Mutating a minibinder against an Alicyclobacillus LAGLIDADG protein

The target was a homing endonuclease LAGLIDADG domain-containing protein from Alicyclobacillus.

Target sequence: MNPDEPVFEILALVWEAKRRLPKVSDYRRIARKRQTESPDHVIQRYGTWSRVLEDFFQAYFTLHGYPTIPDYLFGALFSRAKVVRDKRGRWYLRFVSDDTTQIEILRSFMRRSAATLVNRGKPSLYLRCYDVDLICAYEHACKTEPVFRPTVDFVRGYIDTHSHFRKDPSGRDRLTLTGPLVPECHDFLVALGARNTRVSRVKDSYRMNVHAGSLRRIREALYPPGCVCNPEIRARIFTV

Starting binder sequence: SQLERIERQIEAAIAYLEDLQRALAAGELILGVTGEDGDDIIDDPEAKRKAKRQFEEYFAKKIAELEELLAKFRRKMQ

Predicted complex (target, then binder):
Amino acid sequence: MNPDEPVFEILALVWEAKRRLPKVSDYRRIARKRQTESPDHVIQRYGTWSRVLEDFFQAYFTLHGYPTIPDYLFGALFSRAKVVRDKRGRWYLRFVSDDTTQIEILRSFMRRSAATLVNRGKPSLYLRCYDVDLICAYEHACKTEPVFRPTVDFVRGYIDTHSHFRKDPSGRDRLTLTGPLVPECHDFLVALGARNTRVSRVKDSYRMNVHAGSLRRIREALYPPGCVCNPEIRARIFTV
Amino acid sequence: SQLERIERQIEAAIAYLEDLQRALAAGELILGVTGEDGDDIIDDPEAKRKAKRQFEEYFAKKIAELEELLAKFRRKMQ
């Protein structure tokens, strides 16, 4: 905790008691009782309430340690989720998908979330996660260096949200994986036993194909008994 | 067994989608329609009726796909 910022002492009390984003009214109530700096003056110094909260949580988690994001969840969300902060200090992690089962799997990691059916030219689900610790863990993980040696949980999560099944010209199933971490996932999958696969560049991203033979070699390691996974993806891999 | 677990997971996914179908038909689901920007939710009754129809079609299509996958999976296990 920053000992030179009494505002953060009050915000820590609110956070520790409520485990949600502190509101201006929470701060005001305690500040009045303690006869300390008003929320209007605090907001003037920082610009917005969201900025006050950003600086508070950076100081708080630097002192107490950043919470970690589960590897499956990080792989599933990577490059696909967006942190949203509005002017009034409301924060959420947003993920958009047409896969309702995938959305419910992601929600299983979250204490406070909502999923809304939306039409953005086609049917989709908007998942909003309100868990401040998870939002901060995700952003912190994204700001560190990219994962050079992903775990099996990360790669499974990434596959579950970045892959599509297609038929090759011979009519056999193949898995196509896309996204910015395909090179790292490729190296991981080759180490597990994938063969005859390569990374190609597609615009500003990457793509690879994993054919049925390679899927048979790697599927038990990727999807061990009891793992968290997308059951449709798992079932398709186990039927090739 | 792992194979039996996969089968039950597909069955549960189908059941979940069937519950969403029922809830949509009963008016129990909140439908959002976003504008071209994707930032704001549009409160337009005609847009919501179109979205409801599109979700009805989507849920039916997804259930059929999962049922076919389940049938393929069961044949593979024989």

All structures and outcomes described here were computational predictions of the binding interface, and none was measured.

Following L69A, the complex was predicted to be far less stable. In the binder's second helix, Leu69 had rested against target Glu232, Ala235 and Arg236. Alanine was probably too short to fill that space, and the mutant could not be placed reliably on the target. Leu69 stayed.

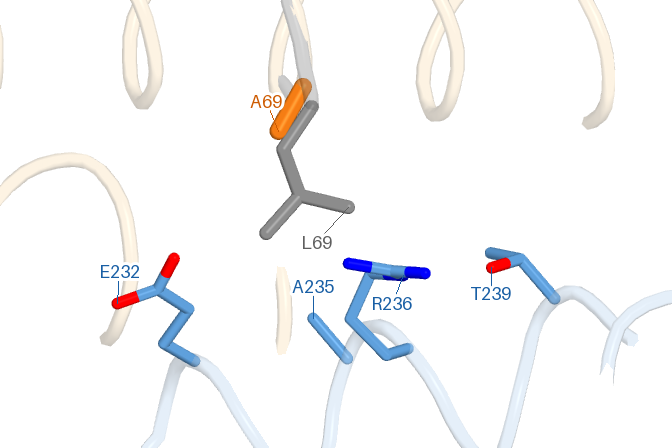
L69A beside target Glu232, Ala235 and Arg236, with the old side chain gray, the new one orange and target residues blue. Only one of the repeated predictions is pictured each time, with dashes for its possible hydrogen bonds; a bond that most other predictions lack is treated as absent in the text.

Applied to the starting design, V33A and K62M strongly disfavored predicted binding and were dropped. Val33, in the binder's strand, had only grazed target Asn119, while Lys62 in its second helix had formed a salt bridge with target Glu232. No dependable bound arrangement emerged, and either mutation could have been responsible.

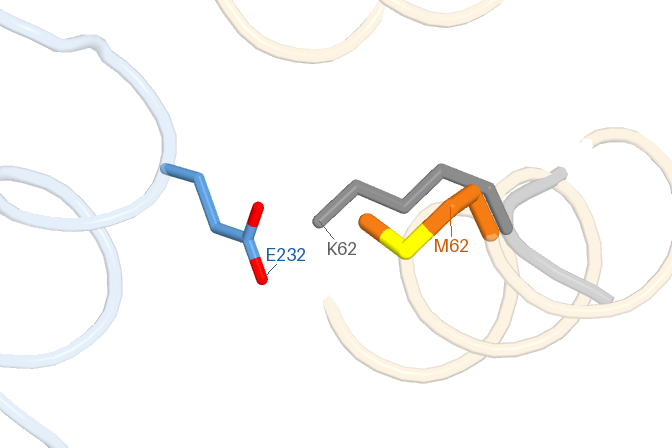
K62M near target Glu232, with the mutant laid onto the earlier design's pose.

Next to the starting design, the Q2N mutant was predicted to bind about equally well. Gln2, in the binder's first helix, had hydrogen-bonded to the backbone of target Tyr223 and touched Arg234 and Phe238. The shorter asparagine instead met target Pro225 and hydrogen-bonded to Arg234, apparently an even trade. Gln2 was retained.

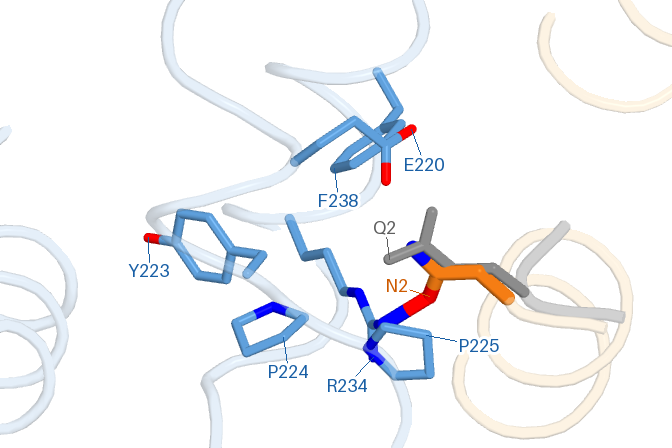
Q2N among target Tyr223, Pro225, Arg234 and Phe238.

Predicted binding after Q54S remained comparable, and the mutation was not kept. Like glutamine, serine at this second-helix position hydrogen-bonded to target Asn119 and lay against Pro123, suggesting that a small polar side chain sufficed.

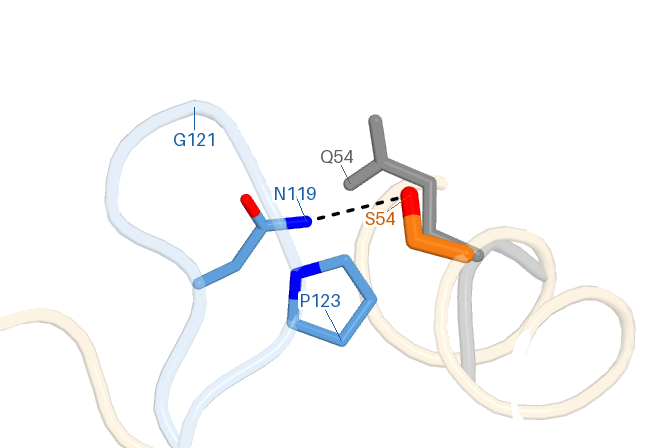
Q54S with target Asn119, Gly121 and Pro123.

L29V with A51G registered as possibly neutral for predicted affinity, and neither was adopted. Valine in the binder's loop preserved leucine's hydrophobic contact with target Leu117. Glycine in the second helix lost most of alanine's contact with target Asn119, seemingly at little cost.

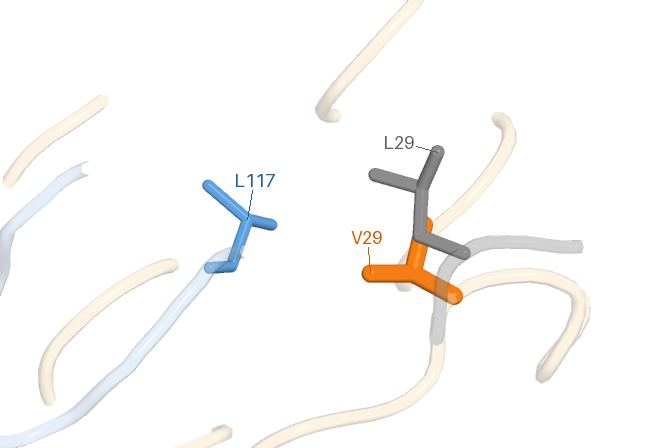
L29V beside target Leu117.

Following L20R and F55N, the modelled complex was less stable, and both were discarded. Binder Leu20, in the first helix, had touched target Thr100, while binder Phe55, in the second, had covered target Leu117, Val118 and Pro123. Polar asparagine plausibly suited that hydrophobic patch poorly, but the mutant's placement was uncertain and the two effects could not be separated.

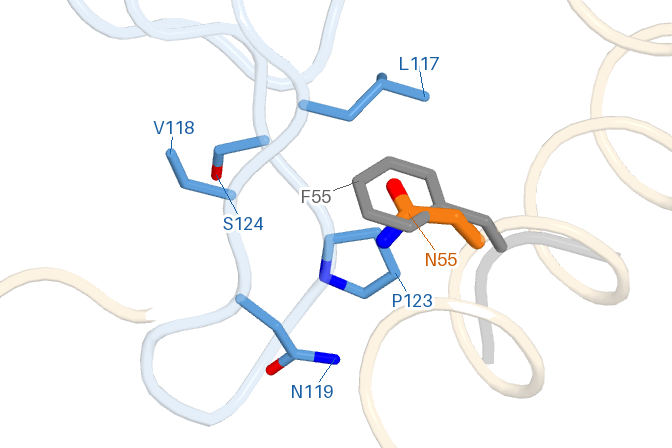
F55N with target Leu117, Val118 and Pro123.

Applied to the starting design, F73V strongly favored predicted binding, giving the best design so far. Both side chains touched target Thr239 from the binder's second helix, so that contact did not explain the gain. Elsewhere, binder Gln2 gained a hydrogen bond to target Glu220, binder Lys72 gained one to the backbone of target Thr239, and binder Ile10 reached target Pro231. Removing the bulky ring may have let both helices settle more comfortably.

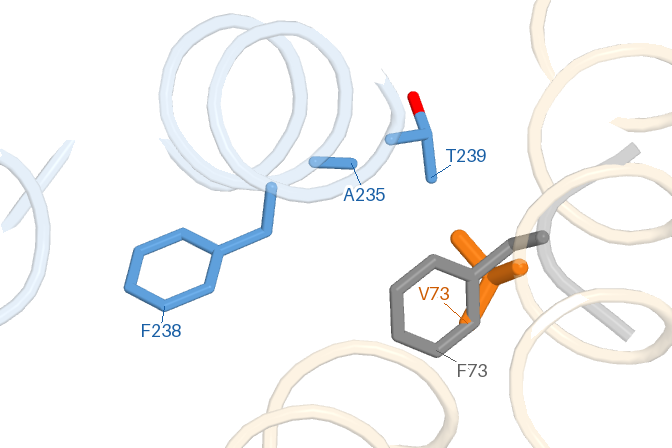
F73V near target Ala235, Phe238 and Thr239.

Next to the best design so far, the mutant with I30V and K76F was expected to bind about equally well and was set aside. Binder loop residue 30 still only brushed target Leu117. In the second helix, phenylalanine leaned on target Thr239 as lysine had, suggesting that this contact did not require a charge.

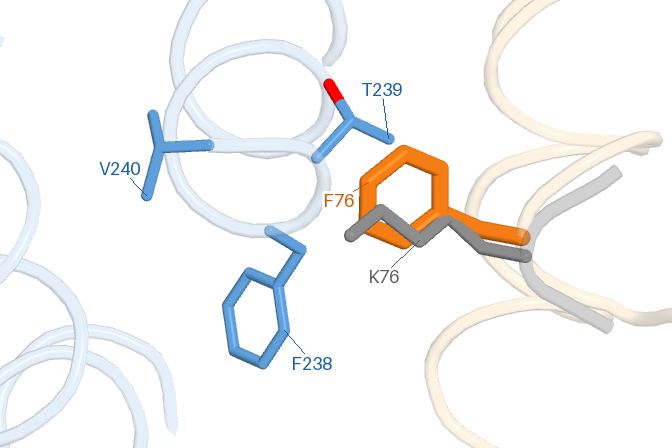
K76F beside target Phe238, Thr239 and Val240.

Predicted binding improved after R5E and T34L, and both were carried forward. Arg5, in the binder's first helix, had scarcely reached target Pro225. Glutamate lay against that proline, hydrogen-bonded to the backbone of target Gly226 and formed a salt bridge with Arg234. In the binder's strand, Leu34 kept threonine's contact with target Val118 and added Tyr126, although a backbone hydrogen bond to Asn119 was lost. Both charge pairing and added hydrophobic surface could have contributed.

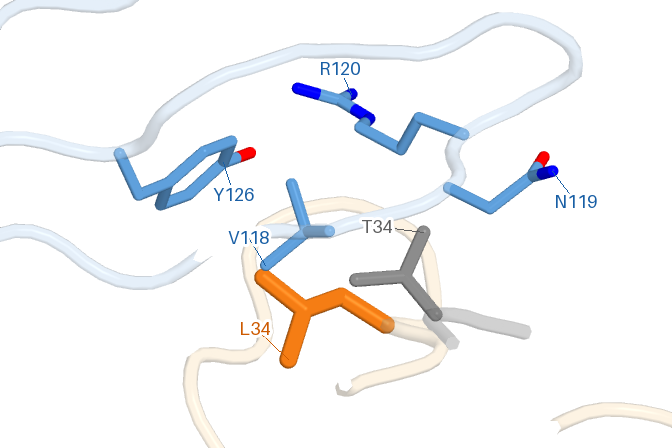
T34L among target Val118, Asn119, Arg120 and Tyr126.

I10R with L34M signalled a possible large loss of predicted affinity, and neither was kept. Ile10, in the binder's first helix, had sat against target Pro231 and Ala235, whereas arginine found no lasting partner, and the binder docked differently. Methionine, like leucine, still touched target Val118 and Tyr126. A charge facing a nonpolar patch was therefore the likelier cause, though it was not tested alone.

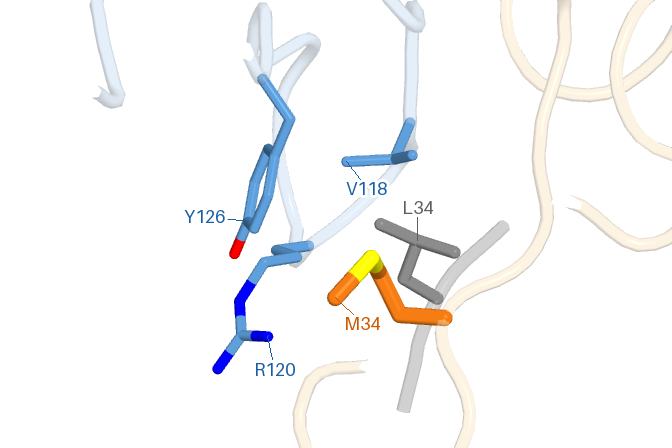
L34M with target Val118, Arg120 and Tyr126.

Following E5R and Q54N, the complex was computed to be less stable, so the pair was dropped. Restoring binder Arg5 removed the salt bridge to target Arg234 and the hydrogen bond to Gly226. Binder Asn54 kept the hydrogen bond to target Asn119 and touched Pro123. Since position 54 had already tolerated serine, losing the glutamate probably mattered more.

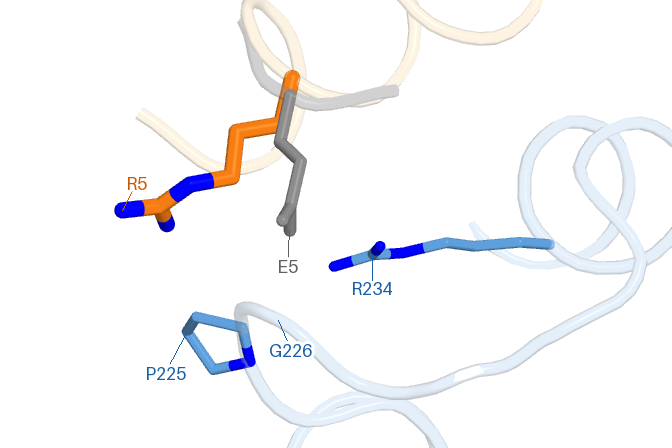
E5R near target Pro225, Gly226 and Arg234.

Applied to the best design so far, Q2Y and L31F were roughly neutral for predicted binding and were not adopted. Binder Tyr2 gave up glutamine's hydrogen bonds to target Glu220 and Arg234 but spread across Glu220, Pro224, Pro225 and Phe238, perhaps compensating. In the binder's strand, Phe31 met target Leu117 as leucine had.

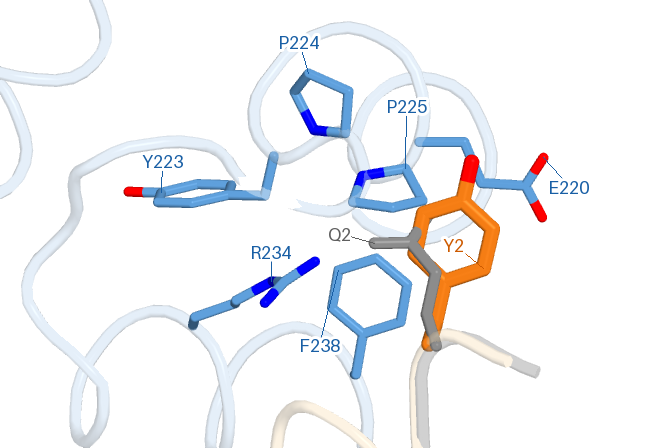
Q2Y among target Glu220, Pro224, Pro225, Arg234 and Phe238.

Next to the best design so far, the V73I mutant was predicted to bind about equally well, so valine stayed. Isoleucine only skimmed target Ala235 and Thr239, where valine had rested on Thr239. Binder Ile30 gained backbone pairing with target Leu117, while binder Lys72 lost its salt bridge to target Asp173. Either branched aliphatic residue seemed to suit this position better than phenylalanine.

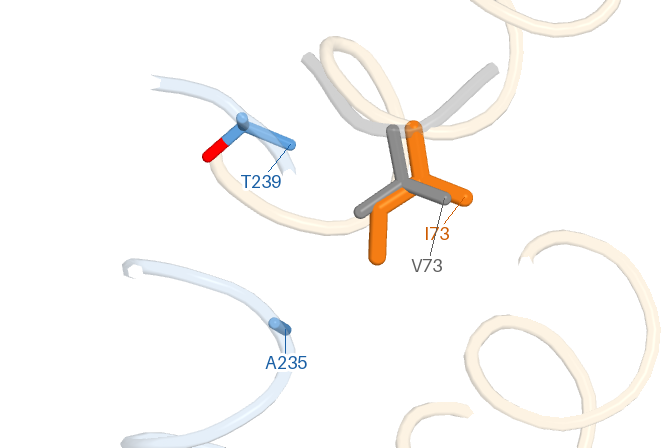
V73I beside target Ala235 and Thr239.

Modelled binding after L20H and D39E remained comparable, and neither was carried forward. Binder His20 lacked leucine's steady contact with target Thr100. In a binder loop, the longer Glu39 formed a salt bridge with target Arg94, which aspartate had hardly reached. The effects may have cancelled, or both may have been small.

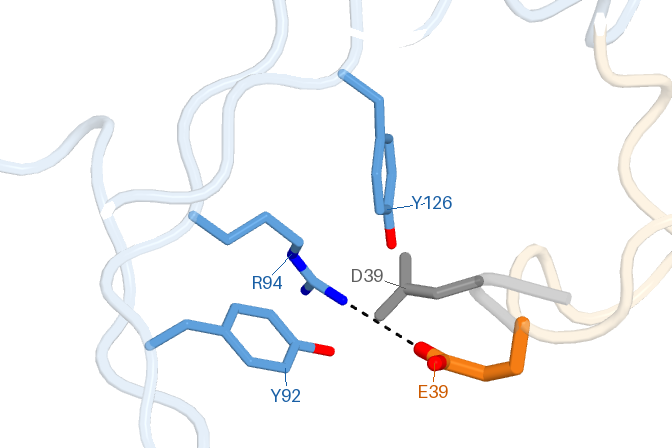
D39E near target Tyr92, Arg94 and Tyr126, with the old binder laid onto the new pose.

G32E with Y58L signalled a possible gain in predicted affinity, and both were kept. Glu32, in the binder's strand, preserved glycine's backbone hydrogen bonds with target Leu117 and Asn119. Leu58, in its second helix, replaced tyrosine's hydrogen bond to the backbone of target Asp98 with close packing and still touched Pro123. Binder Ile30 gained backbone pairing with target Leu117, while binder Lys62 lost its salt bridge to target Glu232. Extended strand pairing may have helped, but neither mutation could be credited alone.

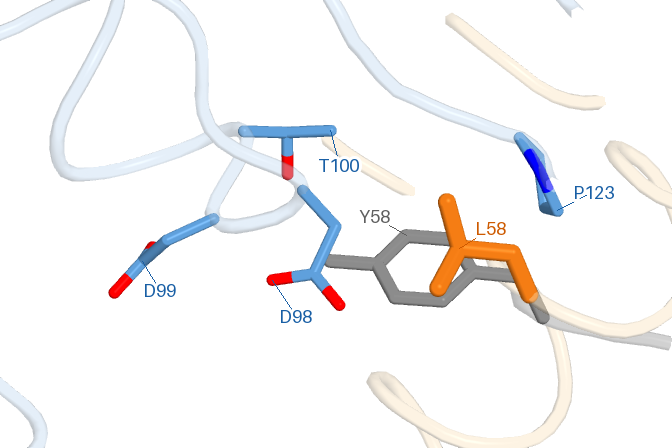
Y58L with target Asp98, Thr100 and Pro123.

The best design overall carried R5E, G32E, T34L, Y58L and F73V, and was predicted to bind far better than the start.

Final binder sequence: SQLEEIERQIEAAIAYLEDLQRALAAGELILEVLGEDGDDIIDDPEAKRKAKRQFEELFAKKIAELEELLAKVRRKMQ

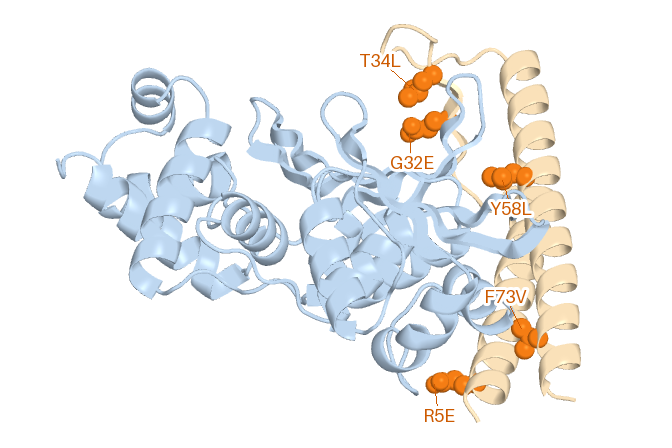
The whole final complex, with the target pale blue, the binder pale orange and side chains that differ from the start as orange spheres.

Along the target surface from Pro231 to Thr239, the predictions favored aliphatic binder side chains: Ile6, Ile10, Leu69, and valine or isoleucine at position 73. They also appeared to favor glutamate at binder position 5, opposite target Arg234. At target Leu117 to Asn119, the preferred design paired its backbone through residues 30, 32 and 34, while its Leu31, Leu34, Phe55, Leu58 and Phe59 provided hydrophobic cover on and around that strand. Binder positions 2, 29, 54 and 76 tolerated alternatives.

The predictions argued against shrinking binder Leu69 to alanine or placing phenylalanine at position 73. Less certainly, because the mutations came in pairs, they disfavored arginine at binder positions 5 and 10, V33A combined with K62M, and L20R combined with F55N.